# Side-chain changes in a minibinder against a Bacillaceae nucleotidyl transferase domain protein

A loop methionine, flexible and hydrophobic, marked the binding site on the target, a polymerase nucleotidyl transferase domain-containing protein from Bacillaceae. The site also included a leucine-bearing helix and the loop leading into it. The starting design was a helical minibinder of 79 residues.

Target sequence, possibly a single domain of the protein: MKVLEKQIKESKKFLQEEYGIKKIGIFGSYARNEQQDSSDVDILIESEKALGLEFLSIKYYLEDKLGMKVDLATETMLKPQLREQILKEIVYLWDDTE

Starting binder sequence: SLEEYEEYLDYMMKLDESILSIEFLYENRAVARKVLANAESRLASGEVTDKKTRKRLRRIRRKARKLLKKINRLIRERQ

Structure prediction before any mutation:
């Protein structure tokens, strides 16, 4: 968990400048400390703009940076009820949306 | 690039339908429509003559049409 957080925080400047990412957080099994060795990392992002094709580029960037499979989502991607559930457990690494 | 278009289309087809919001569906319908329009325009123009590139464009056209059918179905189910 701490190594994962450090690696994502190190990417802050790049993600903000290249993709306009305003906030990023970890949810799911890693946020609950219930992960298995084969678990994907569930990551939530919010961008200044609609990502389109760049969504997949961000997923691959994070997978390369972390050396792990990443299950990437945005708040608007998810149905509202699921969004609410995820936001209750999420651990934000940075949030510059203000 | 055409490779990025094809990867996008493949990824979108694999996403778990049960989690996707209506907002996401509308956003990606617009993206898929642009990808389809690009492939159709380039195939029709005669400017792309390379056989491998034309084959990739036809594959992108087919995949974009398939994704649009899926997105439109999902939008209807939410209505």

All structures were modelled, and the effect of each change on binding was computed, not measured. Each variant was made from the best design so far and compared with it. Substitutions always refer to the binder.

## The target's helix face and Met77 loop

The first variant combined Tyr11→His, Ser21→Asn and Glu23→Ile, and predicted affinity decreased. Binder Tyr11, in helix 1, had rested against target Phe55, Leu56 and Lys59, while Ser21, in the following loop, had hydrogen-bonded to the backbone of target Thr76 and Met77. Binder Glu23 had been peripheral. The variant could not be placed reliably, so a smaller ring or a longer hydrogen-bonding side chain could only be suspected as the cause.

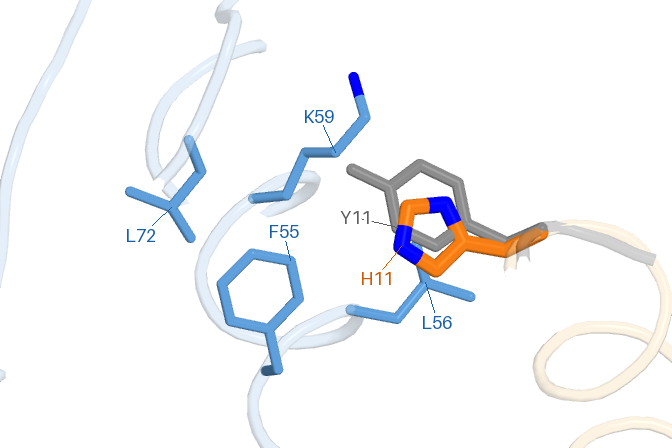
Tyr11→His overlaid on the earlier design's pose, with the old side chain in gray, the new one in orange, and target Phe55, Leu56, Lys59 and Leu72 in blue. Dashes in these pictures mark polar contacts in a single prediction; a bond that most other predictions lack is treated as absent in the text.

Tyr11→Asp with Leu20→Gln gave a much poorer predicted binder. No dependable binding geometry emerged. A short carboxylate replaced the ring covering target Phe55 and Leu56, and an amide replaced the loop leucine lying against target Met77. Polar groups are costly to strip of water, so either substitution may have suited these hydrophobic surfaces badly.

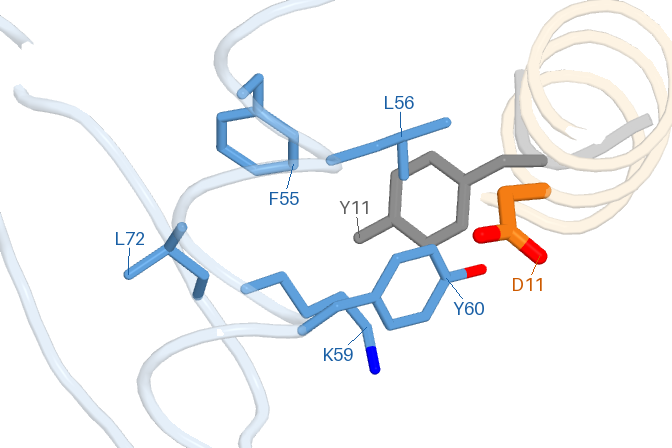
Tyr11→Asp beside target Phe55, Leu56, Lys59, Tyr60 and Leu72.

Pairing Leu20→Gln with Phe24→Thr put the variant far behind in the prediction. Both original residues, one in the loop and one in helix 2, had pressed against target Met77, and the new complex was too uncertain to interpret. Loss of nonpolar cover around the methionine was a plausible cause.

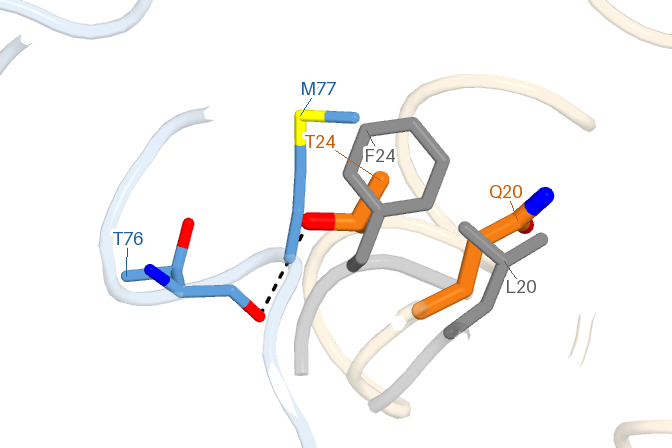
Phe24→Thr and Leu20→Gln near target Thr76 and Met77.

The variant carrying Leu15→Ile, Ile19→Trp and Glu23→Val was inferior by the score. In the binder's loop, Leu15 had contacted target Met77, while Ile19 had nestled against target Leu78 and Leu82 and formed a main-chain hydrogen bond with Lys79. The variant's placement was unresolved. Both loop replacements remained hydrophobic, which suggested that shape mattered too, although the change at position 23 could have contributed.

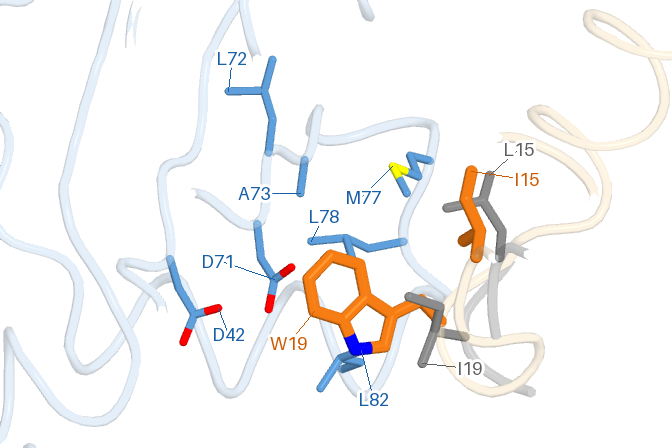
Ile19→Trp and Leu15→Ile among target residues including Met77, Leu78 and Leu82.

## The rim and the backbone hydrogen bonds

With Glu27→Trp and Arg78→His, the design was expected to be a weaker binder. Binder Glu27, in helix 2, had only grazed target Thr76, whereas tryptophan lay against target Ala50 and hydrogen-bonded to the Leu51 backbone. In helix 3, histidine removed a positive charge from beside target Lys79. Both changes looked helpful, so the contacts did not explain the result.

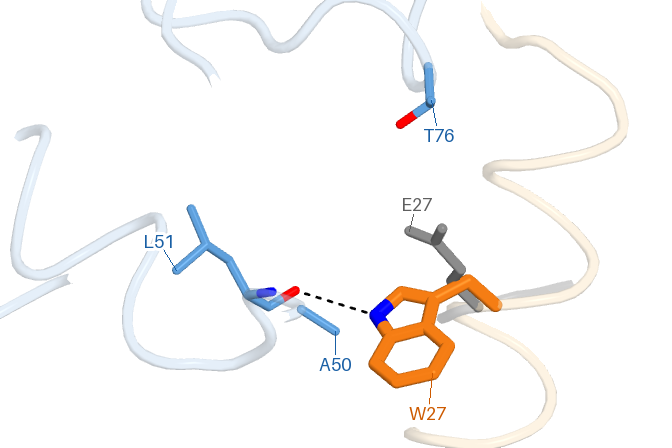
Glu27→Trp with target Ala50, Leu51 and Thr76.

After Tyr8→Gln and Glu27→Asp, predicted affinity decreased. Binder Tyr8 had leaned on target Leu53. Glutamine kept that contact, reached target Leu56 and hydrogen-bonded to the Gly52 backbone, while the shorter binder Asp27 made no lasting contact. The aromatic surface may have been worth more than the added interactions, but its effect was not isolated.

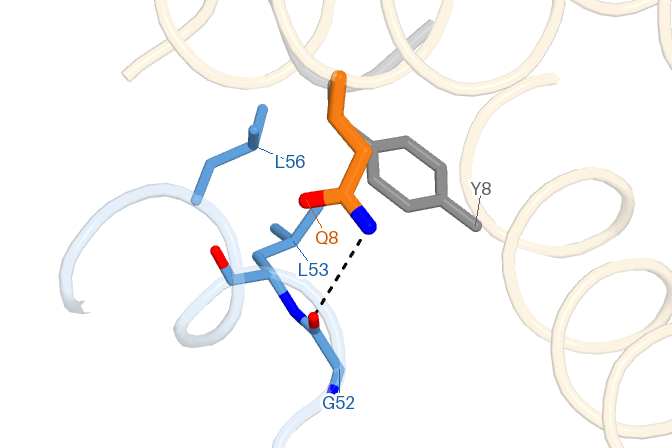
Tyr8→Gln beside target Gly52, Leu53 and Leu56.

Ser18→Ala, Ser21→Gly and Lys70→Arg together came out behind in the prediction. Binder Ala18 retained the backbone hydrogen bond to target Lys79, and position 70 had no steady contact in either form. Binder Gly21 kept its main-chain bond with target Met77 but lost serine's side-chain bonds to the Thr76 and Met77 backbone, along with its contact with Leu78. Position 21 was therefore the likeliest source of the decline.

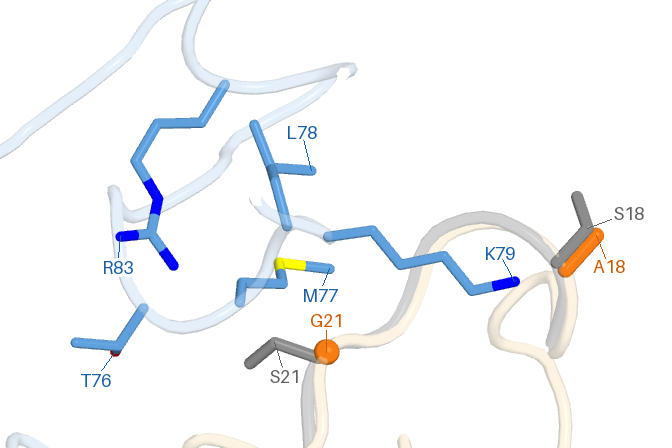
Ser21→Gly and Ser18→Ala with target Thr76, Met77, Leu78, Lys79 and Arg83.

## Helix 1 and the binder's loop

With Glu4→Lys, Glu7→Asp and Arg42→Gln, the design was expected to be a stronger binder. Position 4 remained at the fringe of target Leu53, with lysine also brushing Ser57, and position 7 stayed marginally in touch with target Leu56 and Tyr60. Position 42 lay outside the interface. Elsewhere, binder Val31 gained contact with target Leu53, perhaps through a small shift in seating, though no single substitution could be credited. All three were carried forward.

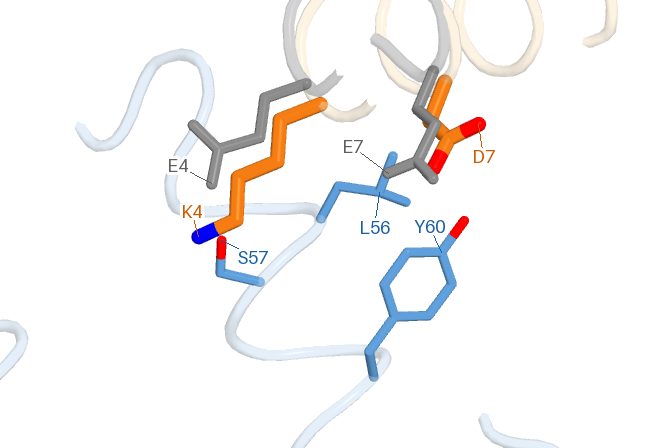
Glu4→Lys and Glu7→Asp near target Leu56, Ser57 and Tyr60.

Asp7→Tyr, Ile19→Asp and Arg78→Asp came next, and predicted affinity decreased sharply. Binder Tyr7 settled against target Leu56 and Tyr60, and Asp78 removed the like-charge pairing with target Lys79 without forming a steady contact. Binder Asp19 kept the main-chain bond to target Lys79 and the contact with Leu82, but lost Leu78. A carboxylate beside these leucines probably outweighed the apparent gains.

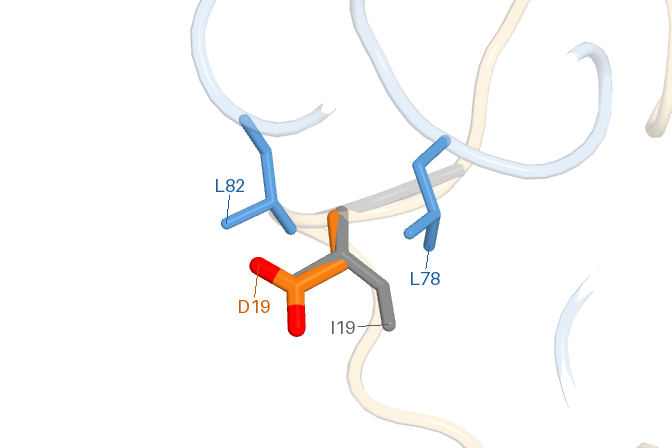
Ile19→Asp beside target Leu78 and Leu82.

The combination of Lys4→Tyr, Ser21→Tyr and Phe24→Gly was far inferior by the score. It yielded no trustworthy model of the complex. Binder Lys4 had been marginal, which directed suspicion to the other positions: tyrosine was probably too large to reproduce serine's bonds to the target backbone, and glycine left no side chain to cover target Met77.

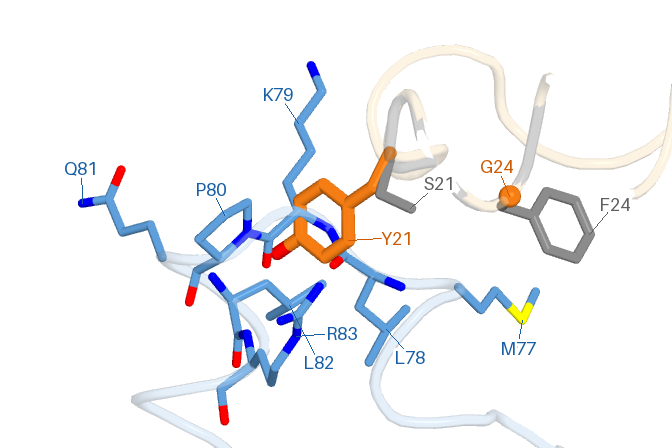
Ser21→Tyr and Phe24→Gly overlaid on the earlier design's pose, with target residues Met77 through Arg83.

Asp7→Phe, Tyr11→Val and Glu23→Asn produced a much poorer predicted binder. Its position on the target was uncertain. Binder residues 7 and 23 had made only glancing contacts, whereas Tyr11 had spanned target Phe55, Leu56 and Lys59. Valine, though hydrophobic, may have lacked that reach. Histidine, aspartate and valine are all smaller than tyrosine and all accompanied losses here, although none was tested alone.

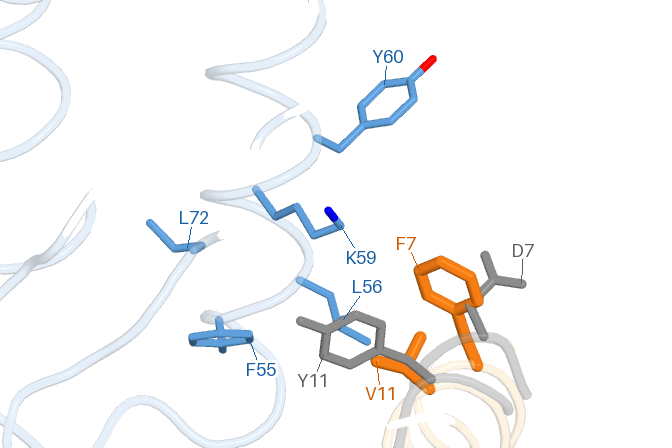
Tyr11→Val and Asp7→Phe with target Phe55, Leu56, Lys59, Tyr60 and Leu72.

Leu15→Lys with Leu20→Arg came out behind in the prediction. Binder Lys15 still lay along target Met77 and added a salt bridge to Asp71, but Arg20 only skimmed target Met77 and Lys79. Binder Met12 also gained contact with target Phe55, and Glu27 bonded to the target's Gly52 backbone. These additions may not have repaid the looser, more charged surroundings of the methionine.

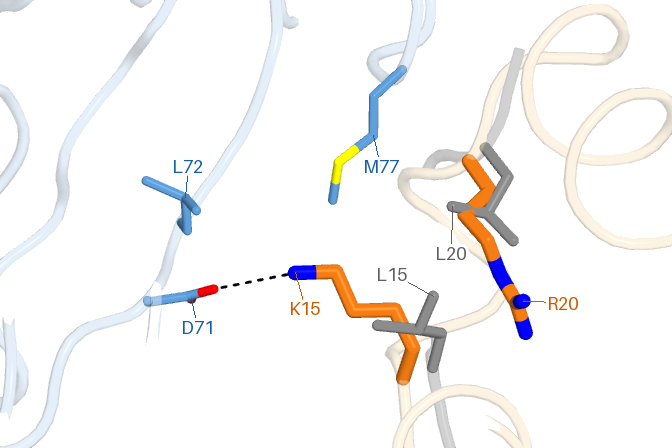
Leu15→Lys and Leu20→Arg near target Asp71, Leu72 and Met77.

## The surfaces around target Leu53 and Met77

When Tyr8→Ile was combined with Val35→Phe, predicted affinity decreased greatly. Binder Tyr8 had rested on target Leu53, which Val35 in helix 2 had scarcely reached. With no reliable placement for the variant, loss of the tyrosine ring could not be distinguished from possible crowding by phenylalanine.

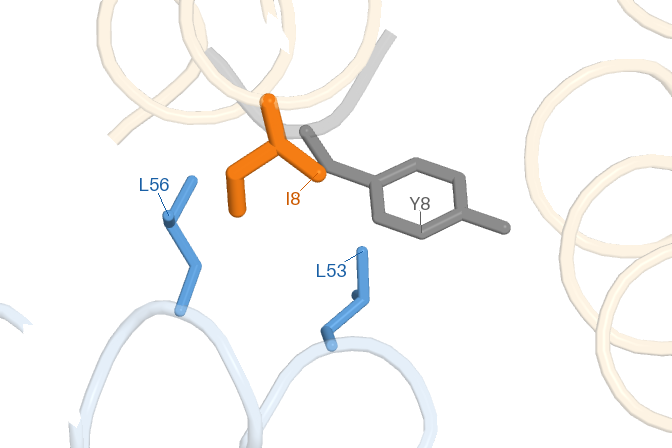
Tyr8→Ile overlaid on the earlier design's pose, beside target Leu53 and Leu56.

Phe24→Tyr with Asn28→Gln came out ahead in the prediction. Tyrosine preserved the aromatic contact with target Met77, and the longer binder Gln28 just reached target Leu51, where asparagine had made no steady contact. Meanwhile, binder Ser21 lost its side-chain bond to the target's Met77 backbone, and Val31 lost its packing against target Leu53. The contacts offered no clear reason for the gain. Both substitutions were kept in the best design so far.

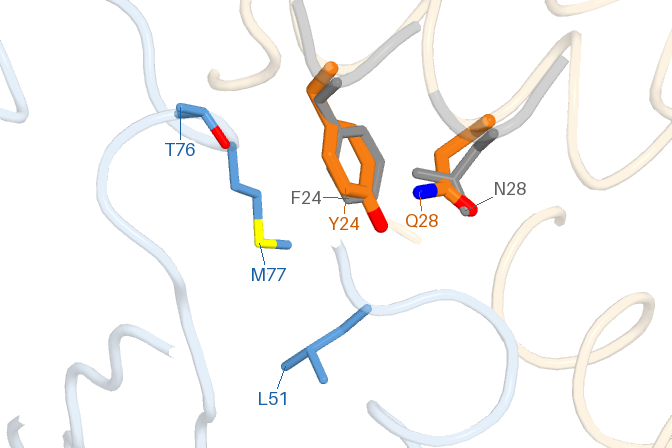
Phe24→Tyr and Asn28→Gln with target Leu51, Thr76 and Met77.

Asp7→Glu and Ser18→Asp left predicted affinity about unchanged. Position 7 still only brushed target Leu56, now along with Tyr60. Position 18 kept its hydrogen bond to target Lys79, as it had with alanine, consistent with a backbone interaction that depends little on the side chain. Neither substitution was retained.

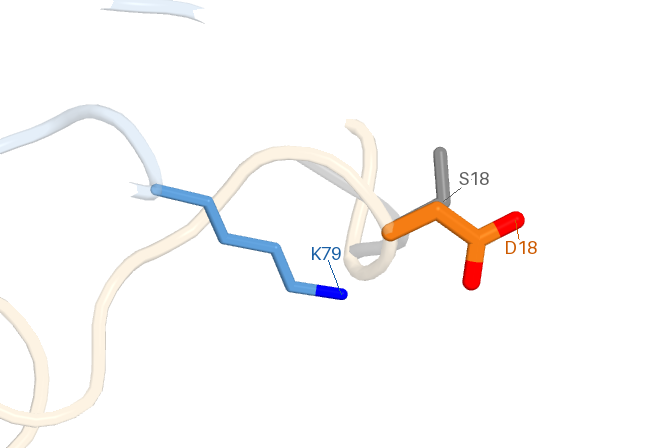
Ser18→Asp beside target Lys79.

Lys4→Arg, Leu20→Phe and Glu23→Gln gave a poorer predicted binder. Position 4 stayed peripheral. Binder Glu23 had by then formed a salt bridge with target Arg83, which glutamine exchanged for contact with Thr76. Binder Phe20 still met target Met77, but Leu15 no longer did. The lost bridge or displacement by the larger ring may have outweighed new contacts from binder Tyr8, Glu27 and Gln28 to target Gly52, Ala50 and Leu51, respectively.

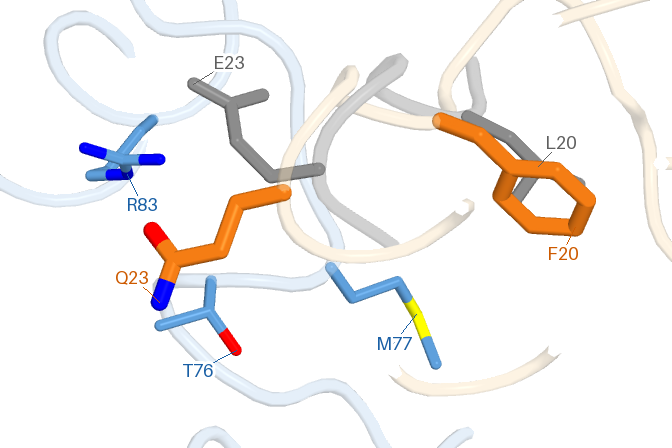
Leu20→Phe and Glu23→Gln with target Thr76, Met77 and Arg83.

With Tyr5→Ala and Ala32→Val, predicted affinity increased. Alanine gave up most of binder Tyr5's contact with target Leu53, and position 32 had no steady target contact before or after. Elsewhere, binder Tyr8 gained contact with target Gly52, Glu27 with target Ala50, and Gln28 hydrogen-bonded to the target's Leu51 backbone. The helices may have settled closer to this loop, although the preceding variant had gained the same contacts without improving. Both substitutions were carried forward.

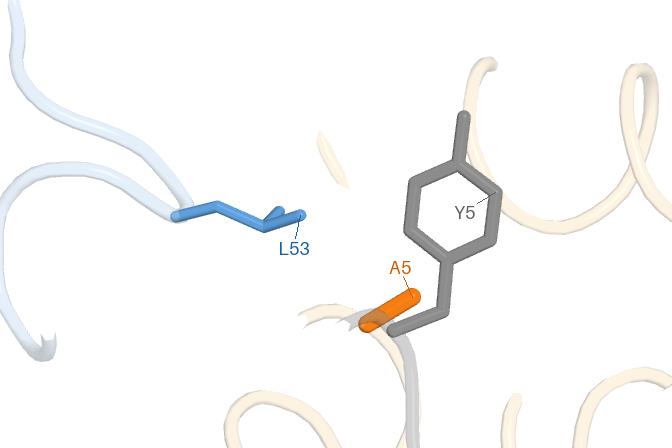
Tyr5→Ala beside target Leu53.

## The whole interface

The best design overall contained Glu4→Lys, Tyr5→Ala, Glu7→Asp, Phe24→Tyr, Asn28→Gln, Ala32→Val and Arg42→Gln. It was expected to be a much stronger binder than the starting design, and its interface was modelled with confidence.

Final binder sequence: SLEKAEDYLDYMMKLDESILSIEYLYEQRAVVRKVLANAESQLASGEVTDKKTRKRLRRIRRKARKLLKKINRLIRERQ

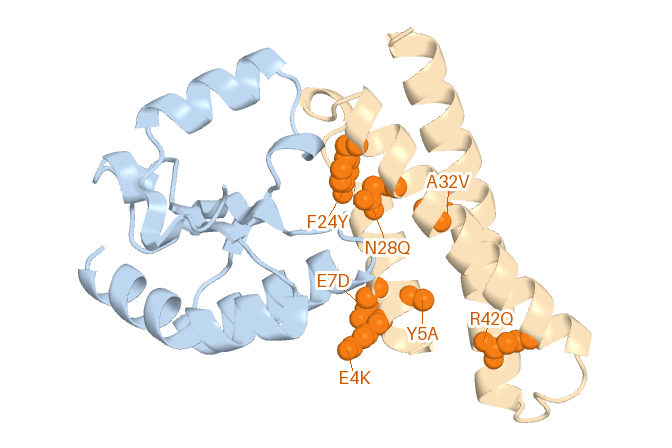
The final complex, with the target in pale blue, the binder in pale orange and side chains that differ from the start as orange spheres.

Because every variant combined substitutions, the preferences at individual positions remained inferences. The predictions favored tyrosines at binder positions 8 and 11, over target Leu53 and the Phe55, Leu56 and Lys59 patch. Around target Met77, they favored leucines at binder positions 15 and 20 and an aromatic ring at 24, with Ile19 against target Leu78 and Leu82. A small serine at binder position 21 and a glutamine at 28 supplied hydrogen bonds to the target backbone, while positions 7 and 18 appeared more tolerant.

The predictions disfavored variants that shrank the aromatic residues at 8, 11 or 24, replaced Ser21, or put polar, charged or bulkier groups at the loop's hydrophobic positions, even when new contacts formed elsewhere. They favored preserving this hydrophobic center and adjusting the residues around it.